A binder for this site, on a metallophosphoesterase family protein from Chitinophaga, had to satisfy two kinds of chemistry at once. The site's loops mix hydrophobic side chains, which favor burial, with charged and polar groups, which give up their water readily only when offered new partners.

The target sequence was: MKNVIAYITDPHLDEAGLANFPVNVREDMKNMLQEVHAAGIKNVVIGGDIGDKASHTFTFDLLRQYAGSVKLTLGNHDKFKEVITYYNPLPSGREEMYYSEEHNGYKHIFLDSSAEEISAAQLEWFKQEMQTNKKVILFVHHPILGVNAEVDRAFPLKGRDDIAAVLQQHPNNVYIFCGHLHLDDEQTQGHIQQYVTPAVSVQFVKDAATLEMDHKFFGYRIIEINDDGIDTEVMLKQRS

The starting design, a helical minibinder of 72 residues, was: KLSLDELNKKDGGDNPKVQAEWQQFATNFSIFELGYTLEHGHITQEQYDALVKALKEKDFEKFKEIIKEIHK

Here is the predicted structure of the unmutated complex.
């Protein structure tokens, strides 16, 4: 049975760091979700770096109106205590936004990298969740496998090697979906495939000799989940 | 399907004014990202100040040097 997810990440809504870019991310986010809905996609995952606190009412009203399932992970611009008041998938007493779901032959795991590290409690929980023979889809804001990009080289997620080591021991395929880098990238290490997704906001120019950004495009990712594995593609949208 | 690099080049990537605009945006965004890393305690104020200075001066070799020292 085919399941389709729209993976949408790094909108950075109303953030001061993006105030000088000639973009309207609120309108882009609305139009993108309308397109995703018109394509019949029922499942949305928000990859993190959602936006400034001032945008949260707009953002979560928009997401609650989506005719389907919405899940999320937190990025390094997000604060757990701010987001949890709008979206709470967690068991009692958890203070980081990590959780899991089971879907037929797949386990979906959502990690919280918003502190720019993986906490000891989260790593221990992750080890328990990985005691399965299912294929694994991992949603995490930061890349677990290294990416040849200046942002990833400068500030790699602290603790990602511990996550990678657990994944390397997993007996089935692993698919990682992340954002953070605002670019399109794919990494493969054995049975582990990692997909970095372009931002809703603005992009870093991949393979540039210096830090460069592009505000002319935004994007999201379509993930098609089949019995045998996944197919995925990036959807790029040009701004006027 | 074009890559972001191909789209960027097609949209005037070699034009000096467009390149300067994109470099300014990248610098401003990188400084904002460094602010979160400082807030989360993964760099010191001194390291933050040095990295910001290097970015503002477009001294990317100094920026990379500081990063290497941080990760030692």
């Amino acid at each position: 049975m085919k399941n389709v997810i729209a993976y949408i990440t790094d909108p950075h809504l109303d953030e001061a760091g993006l105030a000088n870019f000639p973009v309207n991310v609120r309108e882009d986010m609305k139009n993108m979700l309308q397109e995703v809905h018109a394509a019949g996609i029922k499942n949305v995952v928000i990859g993190g770096d959602i936006g400034d606190k001032a945008s949260h009412t707009f953002t979560f009203d928009l997401l609650r109106q989506y005719a389907g399932s919405v899940k999320l992970t937190l990025g390094n611009h997000d604060k757990f205590k701010e987001v949890i008041t709008y979206y709470n998938p967690l068991p009692s007493g958890r203070e980081e936004m990590y959780y899991s779901e089971e879907h037929n032959g797949y386990k979906h795991i959502f990690l919280d990298s918003s502190a720019e590290e993986i906490s000891a409690a989260q790593l221990e929980w992750f080890k328990q969740e990985m005691q399965t023979n299912k294929k694994v889809i991992l949603f995490v804001h930061h890349p677990i496998l290294g990416v040849n990009a200046e942002v990833d080289r400068a500030f790699p997620l602290k603790g990602r090697d511990d996550i990678a080591a657990v994944l390397q021991q997993h007996p089935n395929n692993v698919y990682i979906f992340c954002g953070h880098l605002h670019l399109d990238d794919e990494q493969t290490q054995g049975h582990i495939q990692q997909y970095v997704t372009p931002a809703v906001s603005v992009q870093f120019v991949k393979d540039a000799a210096t830090l460069e950004m592009d505000h002319k495009f935004f994007g999201y990712r379509i993930i098609e989940i089949n019995d045998d594995g996944i197919d995925t593609e990036v959807m790029l949208k040009q701004r006027s | 399907k074009l890559s972001l690099d191909e789209l960027n080049k097609k949209d005037g990537g070699d034009n000096p004014k467009v390149q300067a605009e994109w470099q300014q945006f990248a610098t401003n965004f990188s400084i904002f990202e460094l602010g979160y890393t400082l807030e989360h305690g993964h760099i010191t104020q001194e390291q933050y100040d040095a990295l910001v200075k290097a970015l503002k001066e477009k001294d990317f070799e100094k920026f990379k040097e500081i990063i290497k020292e941080i990760h030692k």

All structures and binding effects described here were computed, not measured. Each candidate was made from the parent sequence, meaning the best design up to that point, and compared with it.

The first candidate combined L4F and F60W. Binder L4, in helix 1, lay against target P198, Q203 and L236, while F60, in helix 4, met target T210. Carrying both substitutions, the binder was predicted to attach less firmly. No reliable pose emerged, so although the larger rings may have fitted poorly, neither could be blamed individually.

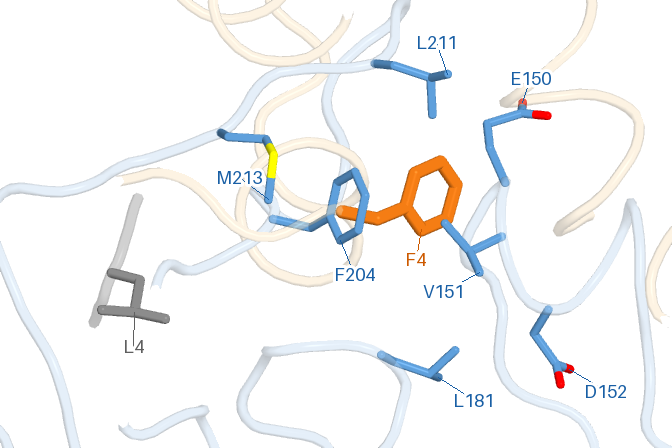
L4F laid onto the parent's pose near target L181, F204 and M213, with the old side chain gray, the new one orange and target residues blue. These views use one predicted model apiece and draw its polar contacts as dashes; the text counts only contacts that most of the models share.

The next candidate paired L2V with L34M. Binder L2, in a loop, grazed target L236, and L34, in helix 2, rested on target F155. Given this pair, binding was expected to diminish. The binder could not be placed with confidence, leaving no contacts to explain the loss.

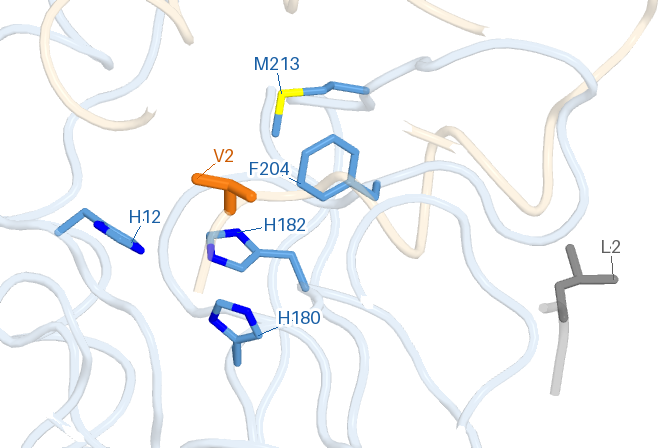
L2V laid onto the parent's pose near target H12, H180 and H182.

N28D replaced an amide with a carboxylate in helix 2, where binder N28 only brushed target N20. Following this substitution, the modelled complex was far more stable. D28 formed a hydrogen bond to target N20, and binder N8, D11 and Q19 gained contacts with target D214, K216 and E212, respectively. A carboxylate is the stronger hydrogen-bond acceptor, and securing this point may have helped seat the rest of the binder. N28D entered the parent sequence.

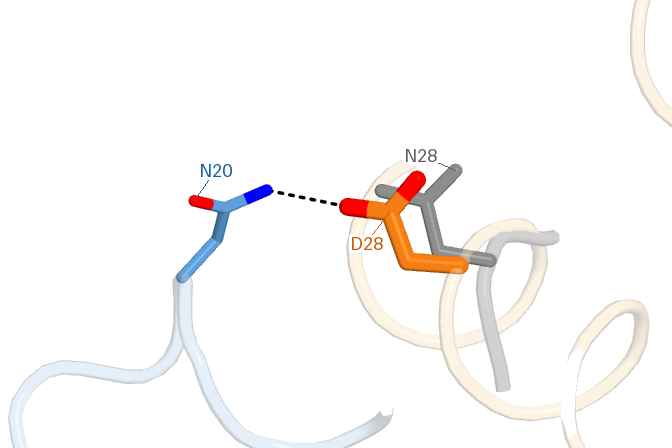
N28D beside target N20.

D5Q and I43W were then made together. Binder D5, in helix 1, touched target K206 but sat near the like charge of target D207; the binder's loop residue I43 leaned on target F155. In this variant, the predicted interaction was greatly weakened. Neither new side chain held a steady contact, the pose shifted, and binder L4 and L7 lost packing. Removing the charge or adding the bulky indole could have been responsible.

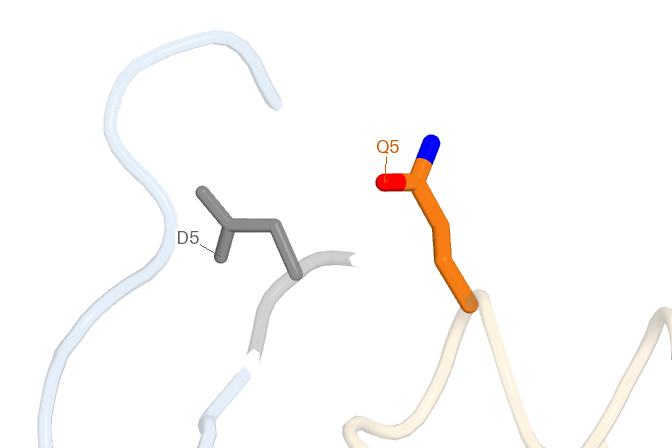
D5Q with the old binder laid onto the new pose and no target residue near enough to draw.

I43V, made alone, trimmed one carbon from the binder side chain that met target F155. With valine there, the binder was predicted to hold far less firmly. V43 scarcely reached F155, and binder Q19, W22 and Q23 lost packing against target V205 or E212. Isoleucine's particular reach and shape probably helped position the wider interface.

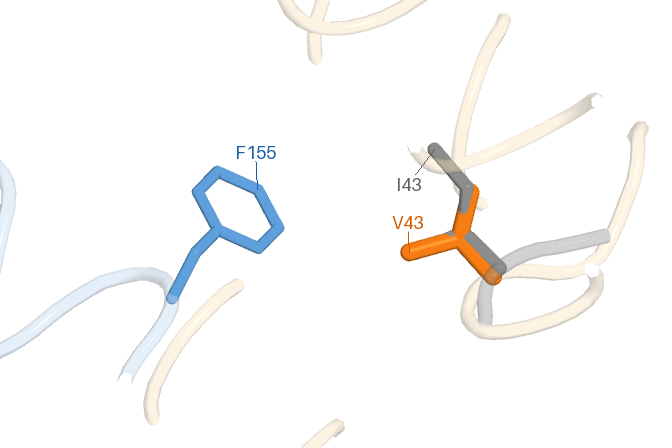
I43V beside target F155.

Another candidate joined N8H in helix 1 to F32S in helix 2. Binder N8 hydrogen-bonded to target D214, while F32 covered target E15, A16, G17 and H77. Given these substitutions, the model expected improved binding. H8 kept the bond to D214, added one to target E212 and packed against both and target V205, whereas S32 made only glancing contact. Histidine's ability to pack and hydrogen-bond at once may have outweighed the lost phenyl ring, although the two effects were not separated. Both substitutions were carried forward.

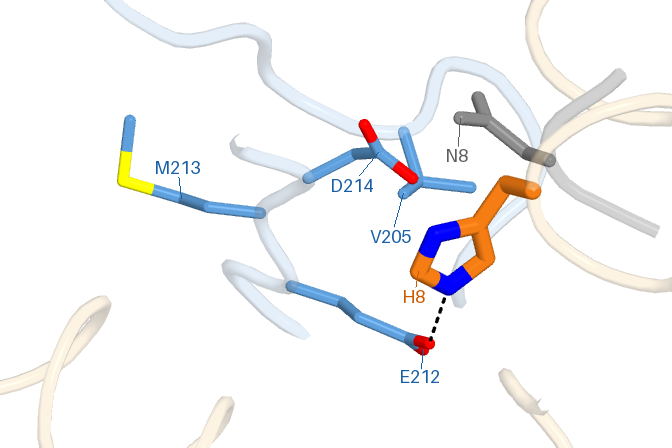
N8H among target V205, E212, M213 and D214.

L34E and F60D put carboxylates where binder L34 met target F155 and binder F60 met target T210. Following these changes, the computed complex was far less stable, and it had no dependable pose. The cost of burying charge at former packing sites was a plausible cause, at either position or both.

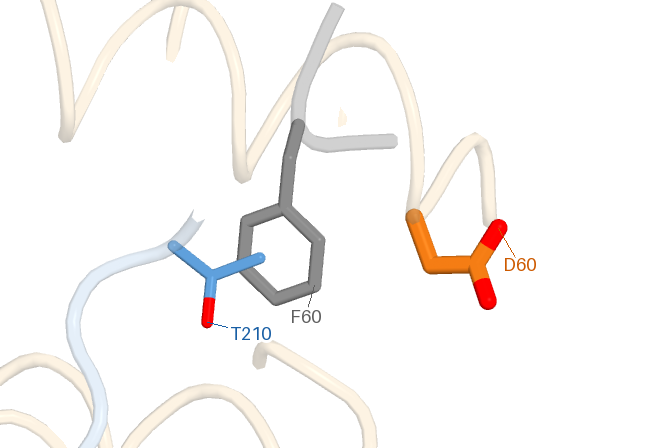
F60D laid onto the parent's pose near target T210.

H8F and E33L made two polar binder positions hydrophobic. H8 hydrogen-bonded to target E212 and D214, and E33, in helix 2, to target N76 and H77. In this variant, the predicted interaction was roughly preserved. F8 only skimmed D214, but L33 nestled against target H77, F155 and F204, so new packing may have offset the lost bonds. The parent sequence was retained.

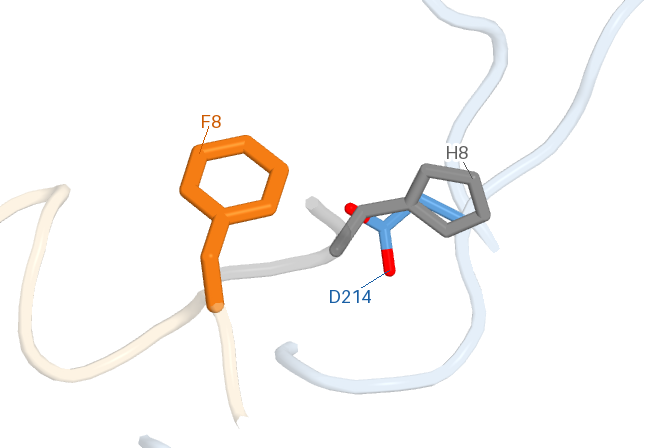
H8F near target D214, with the old binder laid onto the new pose.

H8F was next paired with H40Y. Binder H8 again started from its bonds to target E212 and D214, while H40, in helix 2, bonded to the backbone of target N76 and S114. Carrying this pair, the binder was predicted to attach about as firmly. The pose shifted, bringing F8 against target P22 and H215. Y40 kept both backbone bonds and added a hydrogen bond to target K79, perhaps balancing packing lost by binder L4 and D5. Neither substitution was kept.

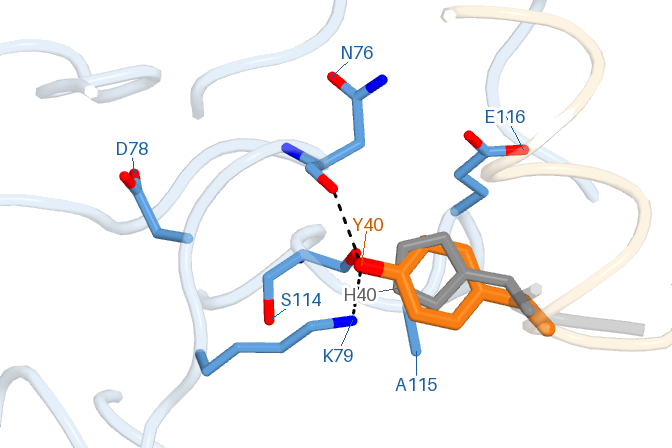
H40Y among target N76, K79, S114 and E116.

E39W and K64L removed two binder charges. E39, in helix 2, formed a salt bridge with target K79, and K64, in helix 4, lightly touched target E150 and A209. Given both substitutions, binding was expected to be greatly diminished. Loss of the salt bridge was a reasonable suspect, but there was no trustworthy pose to support it.

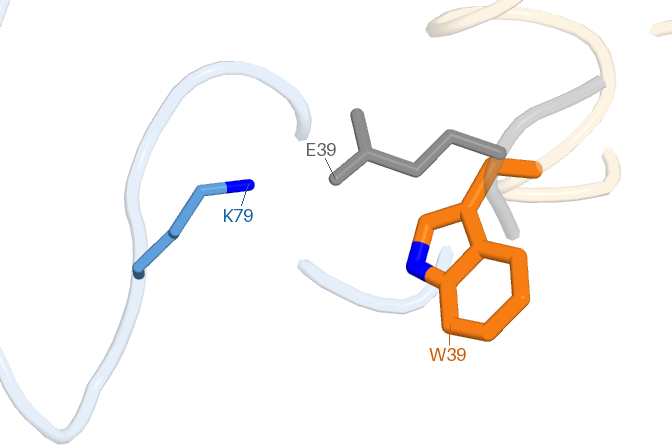
E39W laid onto the parent's pose near target K79.

L4F returned, now with Y36D. Binder L4 lay against target P198, Q203 and L236, and Y36, in helix 2, against target H77. Following these substitutions, the modelled complex was about equally stable. F4 packed against target F217 and L236, while D36 hydrogen-bonded to target N76 and H77. Phenylalanine thus seemed tolerable here, casting suspicion on F60W in the first candidate, although the backgrounds differed. The parent sequence stood.

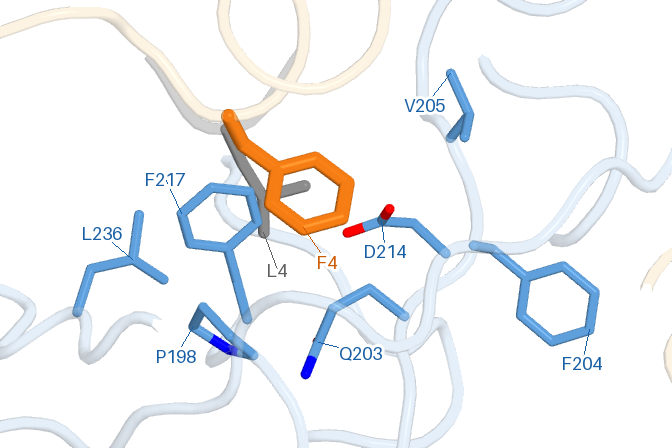
L4F among target P198, Q203, F217 and L236.

W22R exchanged an indole in binder helix 2, which rested on target H215 and K216, for a flexible cation. In this variant, the predicted interaction was strengthened. R22 lay along target V205, E212 and M213, and its backbone hydrogen-bonded to that of M213. Binder D5 also traded backbone bonds for a salt bridge with target K206. Arginine probably suited this patch by offering a hydrocarbon stem for packing and a positive charge near acidic residues. W22R joined the parent sequence.

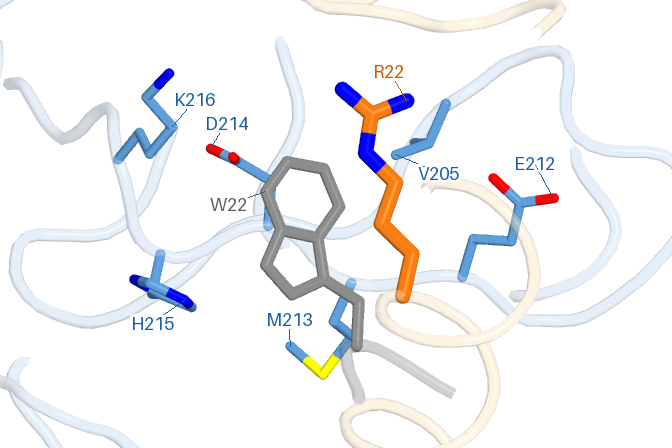
W22R among target V205, E212, M213, H215 and K216.

H40K replaced the binder histidine that bonded to the backbone of target N76 and S114 and touched target A115 and E116. Carrying lysine, the binder was predicted to attach with similar firmness. K40 lost the S114 bond but kept the N76 bond and the packing, as tyrosine had, suggesting that several long hydrogen-bond donors could serve. It was not adopted.

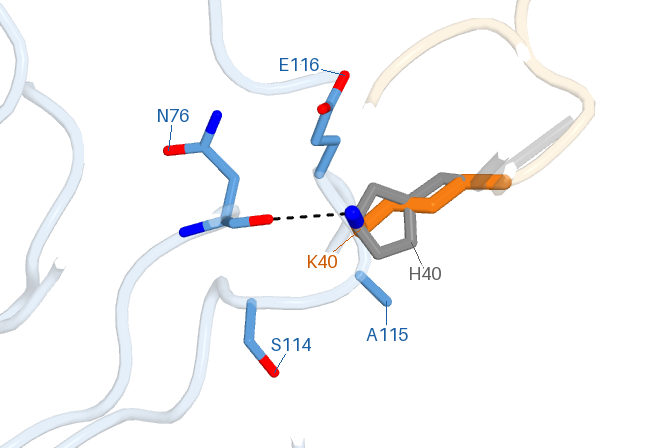
H40K among target N76, S114, A115 and E116.

Q23E and S32Q both altered helix 2, where binder Q23 hydrogen-bonded to target T210 and S32 grazed target G17 and H77. Given this pair, the model expected essentially unaltered binding. E23 kept its bond but sat near the like charge of target E212, while Q32 bonded to target E15 and the backbone of G17. The effects may have cancelled or simply been small, and the parent sequence remained.

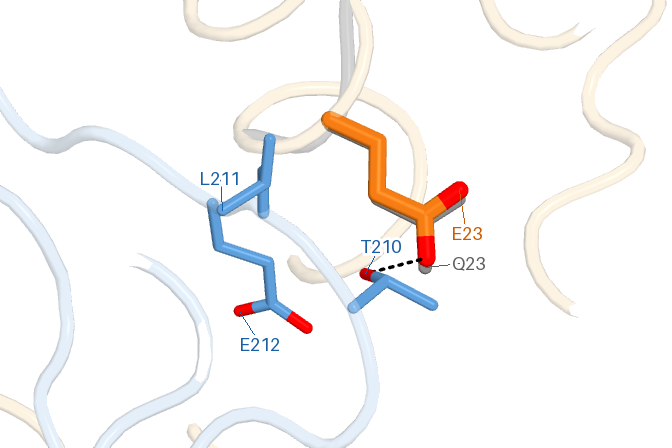
Q23E beside target T210, L211 and E212.

Q23E, at the same contact with target T210, was also combined with F29H. Binder F29, in helix 2, sat among target H12, L18, F21, H182, F204 and M213. Following these substitutions, the computed complex was about as stable as before. E23 behaved as it had previously, and H29 retained all those neighbors except F21 and H182, suggesting that a flat ring supplied much of what was needed. Neither was carried forward.

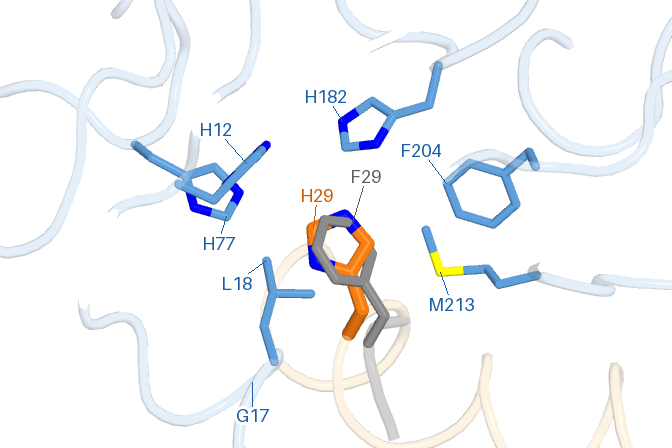
F29H among target H12, L18, F204 and M213.

The best design overall carried N8H, W22R, N28D and F32S, and was predicted to bind far better than the start, with a confidently modelled interface.

Its sequence was: KLSLDELHKKDGGDNPKVQAERQQFATDFSISELGYTLEHGHITQEQYDALVKALKEKDFEKFKEIIKEIHK

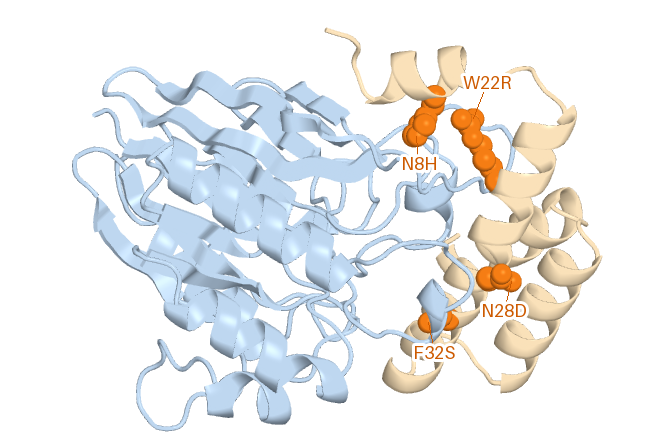
The final complex, with the target pale blue, the binder pale orange and the substituted side chains as orange spheres.

For this target, the predictions favored hydrophobic anchors surrounded by matched polar groups. The binder's anchors were L4 against target P198 and L236, a ring at position 29 against target F204 and M213, L34 and I43 near target F155, and F60 against target T210. The clearest predicted gains came from aspartate at binder position 28, facing target N20, and arginine at 22, along target V205, E212 and M213. Histidine at binder position 8, facing target D214, was favored together with serine at 32. Binder E39 supplied an acid for target K79, and position 40 accepted varied donors to the backbone of target N76. The predictions argued against shortening binder I43 and, less certainly because the substitutions came in pairs, against tryptophan at 43 or replacing L34, E39 or F60.